How does a small protein hold on to a surface where oily side chains lie among charged ones? Covering the hydrocarbon releases water favorably, but covering a charge is costly unless it gets a partner. That is the problem posed by our target, a DUF6998 domain-containing protein from Flavobacteriaceae.

The target sequence: MKEIQELLDITASLKERYKGKLDFSLDGRLVGDIGEALVSEKFDIELYGKNEHRYDGFHRPTNKKVQIKASMAYNFSYPHNIDLEHFIAVHLEPDGTLEVLYNGPGEYINKFLKDNNRKSYRDIWTTITANHLRELDRKLKHSDRLPEKA

Our starting minibinder, 74 residues long: MELTEKEFEELKKDIEKLVKIAIKSNRGDIAELVAKIIKQIKNKEHRKALVEVFKENFSDAIVERFKDVLKELE

Predicted starting complex, target first:
């Protein structure tokens, strides 16, 4: 969306101009909504809206349900108590550039968390890093991934 | 933070742009970002000027929603 890019351009400019003197950080809910909008456009995902619980939308070409997480930082909350049908995690740069960190079934993330002896396994949410997501993504088969919009 | 008058005028222009984006997008969380920025300005004359930008551009309904925050910024 044009408004999203304008917001990111202004906040990036302000962050650079007043580096370390003023805080222009975007709220996590806003970053999440921006990420959902950008990812839905990149992958052709139809978003359910705010009433949905486990999934943010579905991938139109494949009809797979997707949860989307976006962060301007390098840590992500993951709902490890369920095997998500599909999970897309992105890092959002201040200029609006997305790095897709993970695009695949949630089960491989759940297995990673279990195999690494996460002590709060029974909690709904745990933290996973961008580097771990990249590593897990590299192990995926091409068929595990959702195709981007042509 | 203490700004020169030139720095303040530049910030004010960027705040006006953010306000317009908040209106176009109908997003309260962008309005909260604007309030957060204003709160960091030490000079109270500068803060009052920015609060006026907020009040002049948002609808009466939105201004009412933020009235307590805006009063604290004056």
């Amino acid at each position: 969306m044009k408004e999203i890019q304008e917001l990111l351009d202004i906040t990036a400019s302000l962050k650079e101009r007043y580096k370390g003197k003023l805080d222009f950080s975007l709220d996590g809910r806003l970053v999440g909504d921006i990420g959902e909008a950008l990812v839905s456009e990149k992958f052709d995902i139809e978003l359910y809206g705010k009433n949905e619980h486990r999934y943010d939308g579905f991938h139109r070409p494949t009809n797979k349900k997707v949860q989307i997480k976006a962060s301007m930082a390098y840590n992500f909350s993951y709902p490890h108590n369920i095997d998500l049908e599909h999970f897309i995690a992105v890092h959002l740069e201040p200029d609006g550039t997305l790095e897709v960190l993970y695009n695949g079934p949630g089960e491989y993330i759940n297995k990673f968390l279990k195999d690494n002896n996460r002590k709060s396994y029974r909690d709904i949410w745990t933290t996973i890093t961008a580097n771990h997501l990249r590593e897990l993504d590299r192990k995926l088969k091409h068929s595990d991934r959702l195709p981007e919009k042509a | 933070m203490e700004l020169t008058e030139k720095e303040f005028e530049e910030l004010k222009k960027d705040i006006e742009k953010l306000v317009k984006i908040a209106i176009k997008s109908n997003r309260g969380d962008i309005a909260e970002l604007v309030a957060k920025i204003i709160k960091q300005i030490k000079n109270k004359e500068h803060r009052k000027a920015l609060v006026e930008v907020f009040k002049e551009n948002f609808s009466d309904a939105i201004v009412e929603r933020f009235k307590d925050v805006l009063k604290e910024l004056e």

Every structure here is modelled, and every verdict on binding is a prediction drawn from the modelled interface, not a measurement.

The binder's first helix lies along the target's helical stretch from Glu3 to Tyr18. Its second meets the target loop around Phe24 and the helix bearing Leu30 and Asp33. We compare each design with the parent sequence, meaning the best one so far.

## Design 1: position 28

Changing glycine 28 to aspartate probably leaves the binder holding the target more tightly. Neither residue makes a lasting target contact, so the contacts do not explain the gain. Aspartate often stabilizes the start of a helix, and may do so here in the second helix. This becomes the parent sequence.

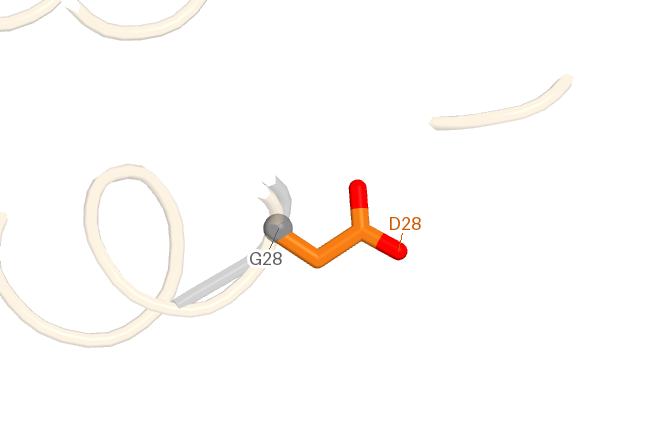
Glycine 28 to aspartate, with no target residue near enough to draw; close-ups show old side chains in gray, new ones in orange and target residues in blue. These views use one predicted model apiece and draw its polar contacts as dashes; only those that persist from model to model count as bonds in the text.

## Design 2: positions 14 and 33

Aspartate 14 to glutamine with leucine 33 to glutamate is predicted to weaken binding greatly. In the parent, Asp14 touches target Leu14 and forms a salt bridge with target Arg17, while Leu33 rests against target Phe24. The model now finds no reliable placement for the binder. Losing an ion pair or putting a charge beside an aromatic ring could each be responsible. We keep the parent.

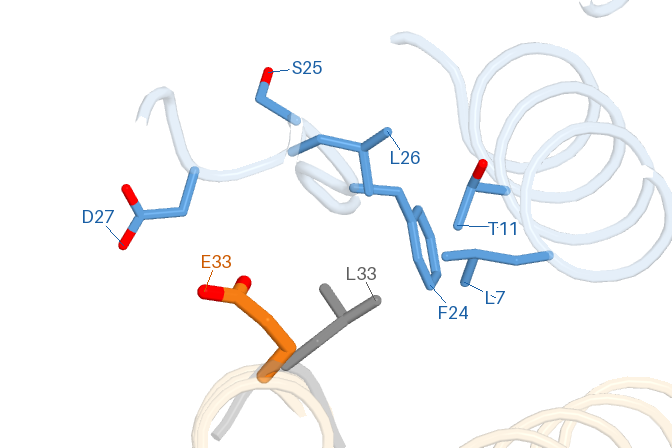
Leucine 33 to glutamate, with target Leu7, Thr11 and the Phe24 to Asp27 stretch.

## Design 3: positions 14 and 21

Aspartate 14 to phenylalanine with isoleucine 21 to methionine: a much worse predicted binder. Phenylalanine cannot pair with target Arg17, and a flexible methionine replaces the branched side chain that met target Glu6 and Leu7. No trustworthy complex emerges, and the parent stays. Both designs that remove Asp14 suffer, which suggests its charge matters, though neither changes it alone.

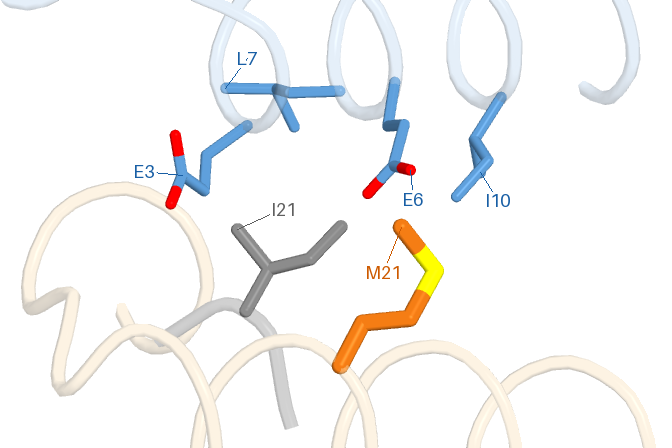
Isoleucine 21 to methionine, with target Glu3, Glu6, Leu7 and Ile10.

## Design 4: positions 7 and 36

For glutamate 7 to isoleucine with lysine 36 to leucine, predicted binding deteriorates sharply. Glu7 had a backbone hydrogen bond to target Tyr18. Lys36 had a salt bridge to target Asp23 and hydrogen bonds to target Ser25, which leucine's side chain cannot supply. That may be why the docking becomes uncertain, but we cannot separate the substitutions. Neither is kept.

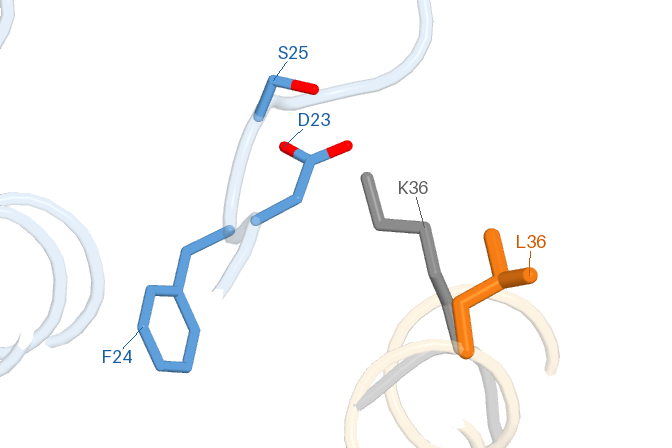
Lysine 36 to leucine, laid onto the earlier design's pose, with target Asp23, Phe24 and Ser25.

## Design 5: positions 40 and 41

With glutamine 40 to glutamate and isoleucine 41 to valine, the binder's hold is expected to loosen greatly. Both original residues touch target Leu22, and Gln40 hydrogen-bonds to the backbone of target Asp23. Glutamate loses the amide donor and may repel that aspartate, while valine has less reach. The model cannot settle on an arrangement, and the parent stands.

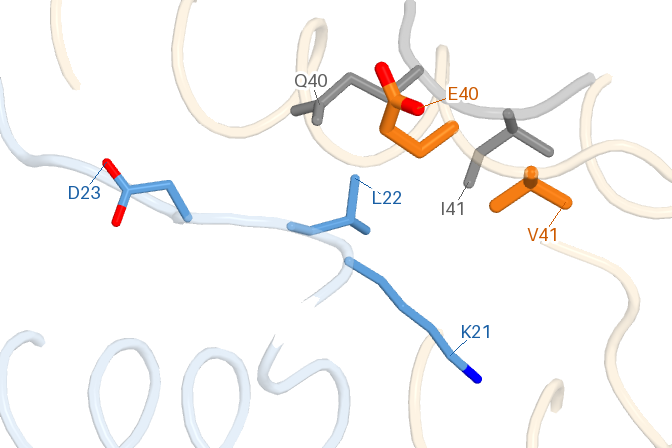
Glutamine 40 to glutamate and isoleucine 41 to valine, with target Lys21, Leu22 and Asp23.

## Design 6: positions 21 and 27

Isoleucine 21 to leucine with arginine 27 to leucine probably makes binding tighter. Leu21 retains target Glu6 and Leu7 and adds Glu3. Position 27, in the loop between the first two helices, gives up its salt bridge to target Asp33 and its contact with Leu30, but still touches Asp33 and now reaches Ile34. Binder Leu11 also settles against target Tyr18 and Phe24. Better nonpolar packing plausibly outweighs the lost ion pair, and both substitutions carry forward.

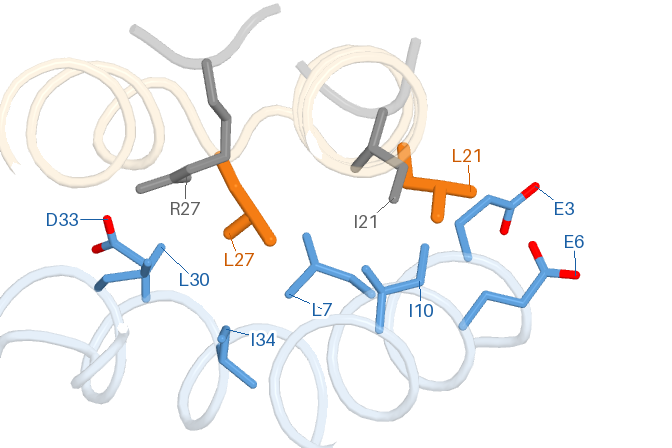
Isoleucine 21 to leucine and arginine 27 to leucine, with target residues including Glu3, Glu6, Leu7, Asp33 and Ile34.

## Design 7: position 21

In our computations, leucine 21 to tyrosine weakens binding severely. Leucine fits against target Glu3, Glu6 and Leu7, whereas tyrosine yields no dependable complex. A large, rigid ring is probably too much for this space against the target helix. Leucine stays.

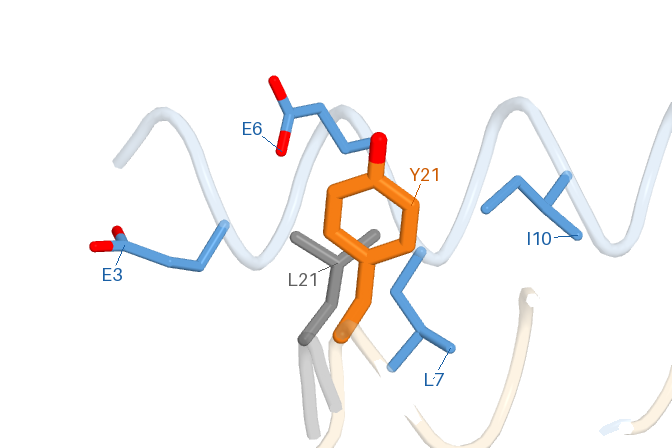
Leucine 21 to tyrosine, with target Glu3, Glu6, Leu7 and Ile10.

## Design 8: position 33

Leucine 33 to phenylalanine: a far better predicted binder. Where leucine touched only target Phe24, the ring spans Phe24, Leu26 and Leu30, apparently filling a hydrophobic hollow. That picture also fits the earlier loss with glutamate here. Meanwhile, binder Lys36 switches its salt bridge from target Asp23 to Asp27, and binder Glu7 pairs with target Lys21. This is our new parent sequence.

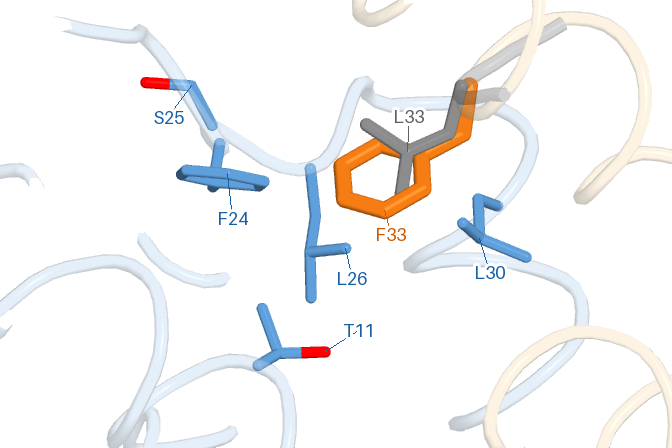
Leucine 33 to phenylalanine, with target Thr11, Phe24, Ser25, Leu26 and Leu30.

## Design 9: positions 3 and 27

For leucine 3 to methionine with leucine 27 to phenylalanine, predicted binding falls far below the parent's. Met3 still touches target Tyr18, and Phe27 adds target Ile4, Leu30 and Ala37 to Asp33 and Ile34. But the binder's first helix loses Glu7's salt bridge to target Lys21 and Lys24's contact with target Glu3. Perhaps the ring shifts the binder, though methionine may contribute. Touching more residues need not mean a better fit, and we keep the parent.

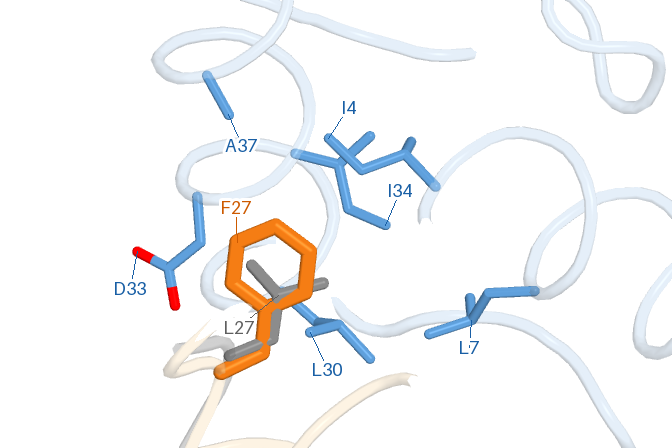
Leucine 27 to phenylalanine, with target Ile4, Leu7, Leu30, Asp33, Ile34 and Ala37.

## Design 10: position 11

Once we change leucine 11 to lysine, the binder's hold is expected to loosen drastically. Leucine nestles against two target rings, Tyr18 and Phe24. Lysine would bring a charge into that oily setting, a likely reason the binder can no longer be placed with confidence. Leucine remains.

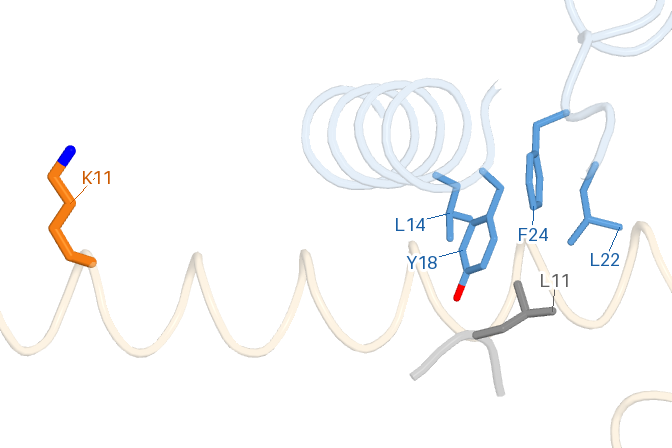
Leucine 11 to lysine, laid onto the earlier design's pose, with target Leu14, Tyr18, Leu22 and Phe24.

## Design 11: position 43

Asparagine 43 to serine probably leaves binding about as tight as before. This loop position makes no persistent target contact with either small polar residue. The parent is unchanged.

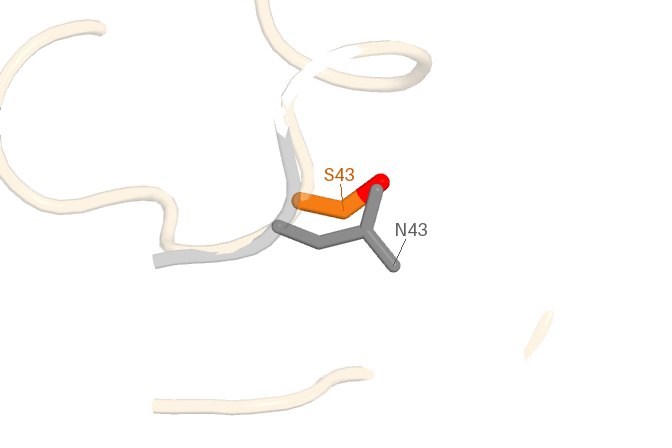
Asparagine 43 to serine, with no target residue close enough to show.

## Design 12: positions 10 and 29

Glutamate 10 to lysine with aspartate 29 to glycine is predicted to leave binding essentially unchanged. Glu10 only grazed target Arg17, and lysine now presses a like charge against it. Asp29 paired with target Arg29 but sat near the negative target Asp33. Glycine gives up that attraction and repulsion, and hydrogen-bonds to Asp33 through its backbone. Gains and losses may cancel, and the pair is not adopted.

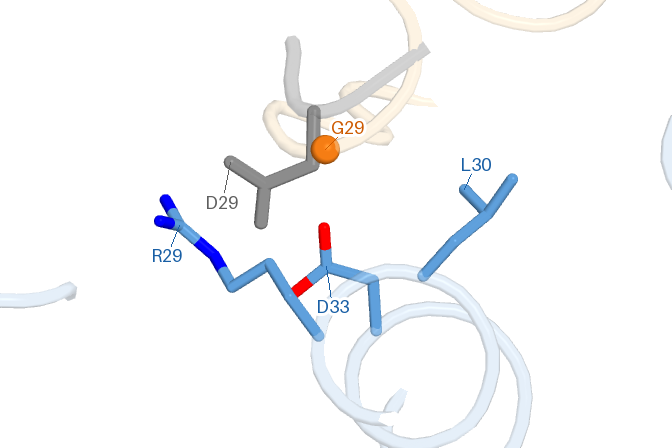
Aspartate 29 to glycine, with target Arg29, Leu30 and Asp33.

## Design 13: positions 25 and 29

Serine 25 to alanine with aspartate 29 to glycine: a better binder, by prediction. Gly29 again offers its backbone to target Asp33. Ser25 lay against target Ile4, while alanine only brushes Ile4 and Glu3, and binder Leu27 gains target Ile4 and Leu30. The smaller residues may let this corner sit closer. Since glycine has appeared only with partners, we cannot divide the credit. Both enter the parent sequence.

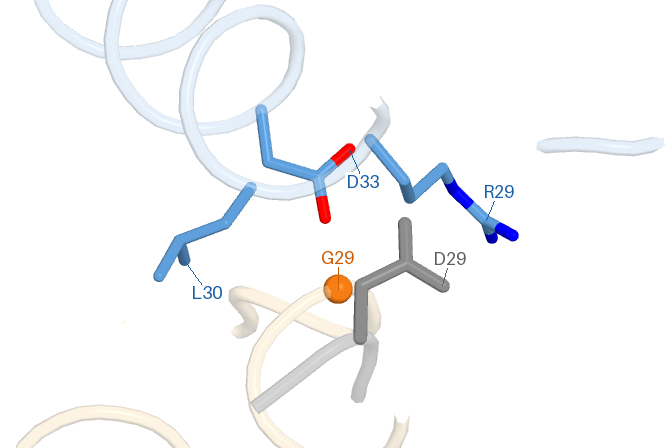
Aspartate 29 to glycine in this design, beside target Arg29, Leu30 and Asp33.

## Design 14: positions 22 and 40

For alanine 22 to lysine with glutamine 40 to asparagine, predicted binding deteriorates steeply. Ala22 lies just within reach of target Leu7, where a long, charged chain may not fit. Asparagine, one carbon shorter than glutamine, may miss the backbone of target Asp23. Either could explain the absence of a convincing complex, and both are dropped.

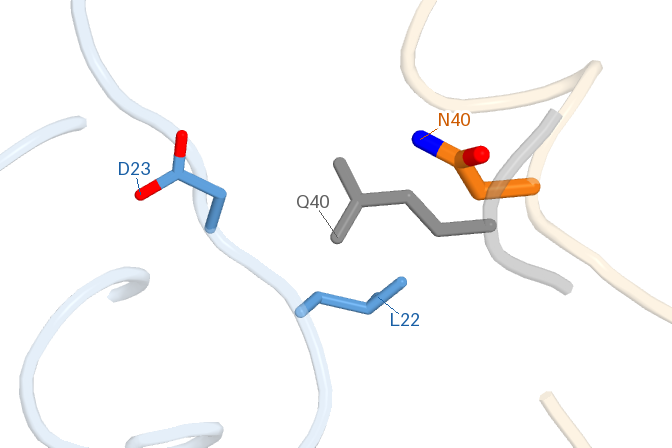
Glutamine 40 to asparagine, with target Leu22 and Asp23.

## Design 15: positions 7 and 17

With glutamate 7 to aspartate and lysine 17 to asparagine, binding is expected to hold about steady. Position 7 loses its hydrogen bond to target Tyr18 and its salt bridge to target Lys21, and position 17 draws back from target Ile10. Binder Gln40 picks up target Leu22. The lost contacts seem dispensable, but we keep the parent.

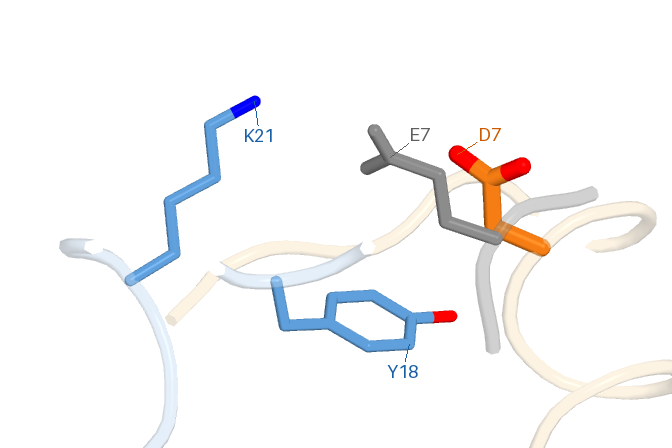
Glutamate 7 to aspartate, with target Tyr18 and Lys21.

## Design 16: positions 7 and 65

Glutamate 7 to tyrosine with arginine 65 to lysine probably leaves the binder's grip much the same. Tyr7 only skims target Tyr18, and the bridge to target Lys21 again disappears, while binder Met1 gains target Tyr18 and Leu22. Position 65, on the fourth helix, remains a positive charge near target Arg29. Position 7 looks tolerant, which points suspicion in design 4 toward the loss of Lys36. The parent stays.

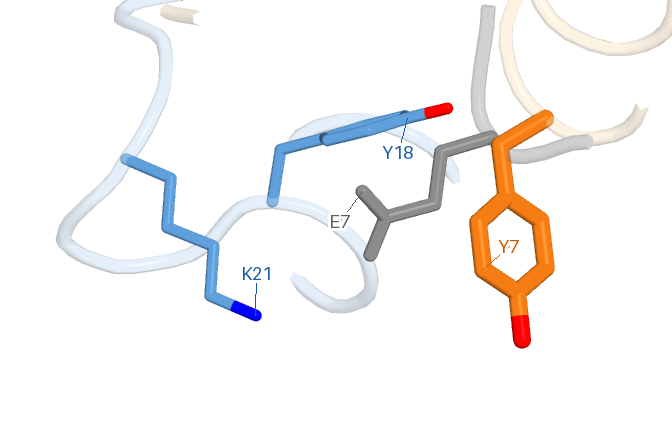
Glutamate 7 to tyrosine, with target Tyr18 and Lys21.

## Design 17: position 17

Our computations predict no real change in binding for lysine 17 to arginine. Arginine keeps the contact with target Ile10 and adds a salt bridge to target Glu6. An exposed ion pair competes with water, which may be why it earns so little. We retain lysine.

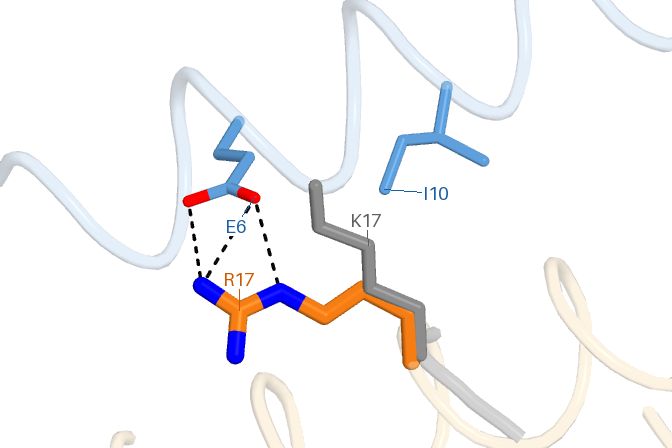
Lysine 17 to arginine, with target Glu6 and Ile10.

## Design 18: position 19

Valine 19 to isoleucine: no appreciable change in predicted binding. Although it belongs to the first helix, this position stays clear of the target with either side chain. We retain valine.

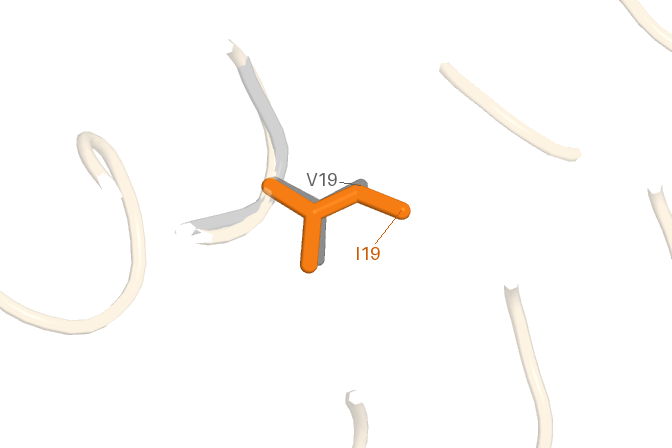
Valine 19 to isoleucine, with no target residue within drawing distance.

## What the predictions favor

The best overall is design 13, predicted to bind far better than the start, with a confidently modelled interface. It carries Leu21, Ala25, Leu27, Asp28, Gly29 and Phe33.

Its sequence: MELTEKEFEELKKDIEKLVKLAIKANLDGIAEFVAKIIKQIKNKEHRKALVEVFKENFSDAIVERFKDVLKELE

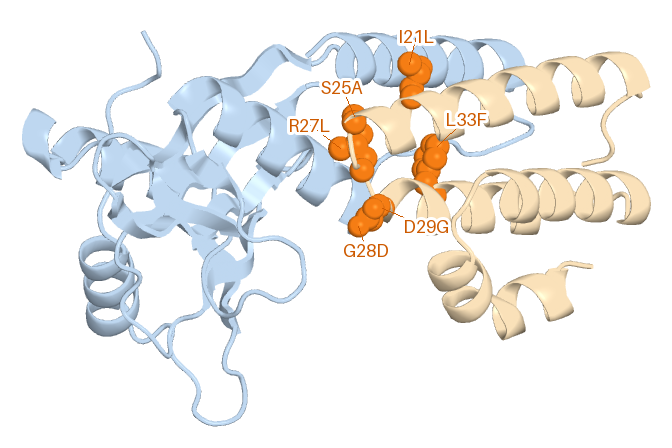
The whole final complex, with the target pale blue, the binder pale orange and side chains that differ from the start as orange spheres.

The predictions favor a hydrophobic center with side chains sized to their places. The clearest cases are phenylalanine at binder position 33, over target Phe24, Leu26 and Leu30, and leucine at 11, against target Tyr18 and Phe24. Leucines at 21 and 27 extend that packing to target Leu7 and Ile34.

Around target Asp33 and Arg29, they favor small residues at binder 25 and 29 and aspartate at 28, which in the final model pairs with Arg29. They also favor keeping binder Asp14 for target Arg17, Lys36 for target Asp27 and Gln40 for the backbone of target Asp23, although each was changed only alongside another substitution. Binder positions 7, 17, 19 and 43 appear more forgiving.

What they disfavor is a charge at binder position 11 or a bulky ring at 21, and, less certainly, a charge at 33 or a ring at 27.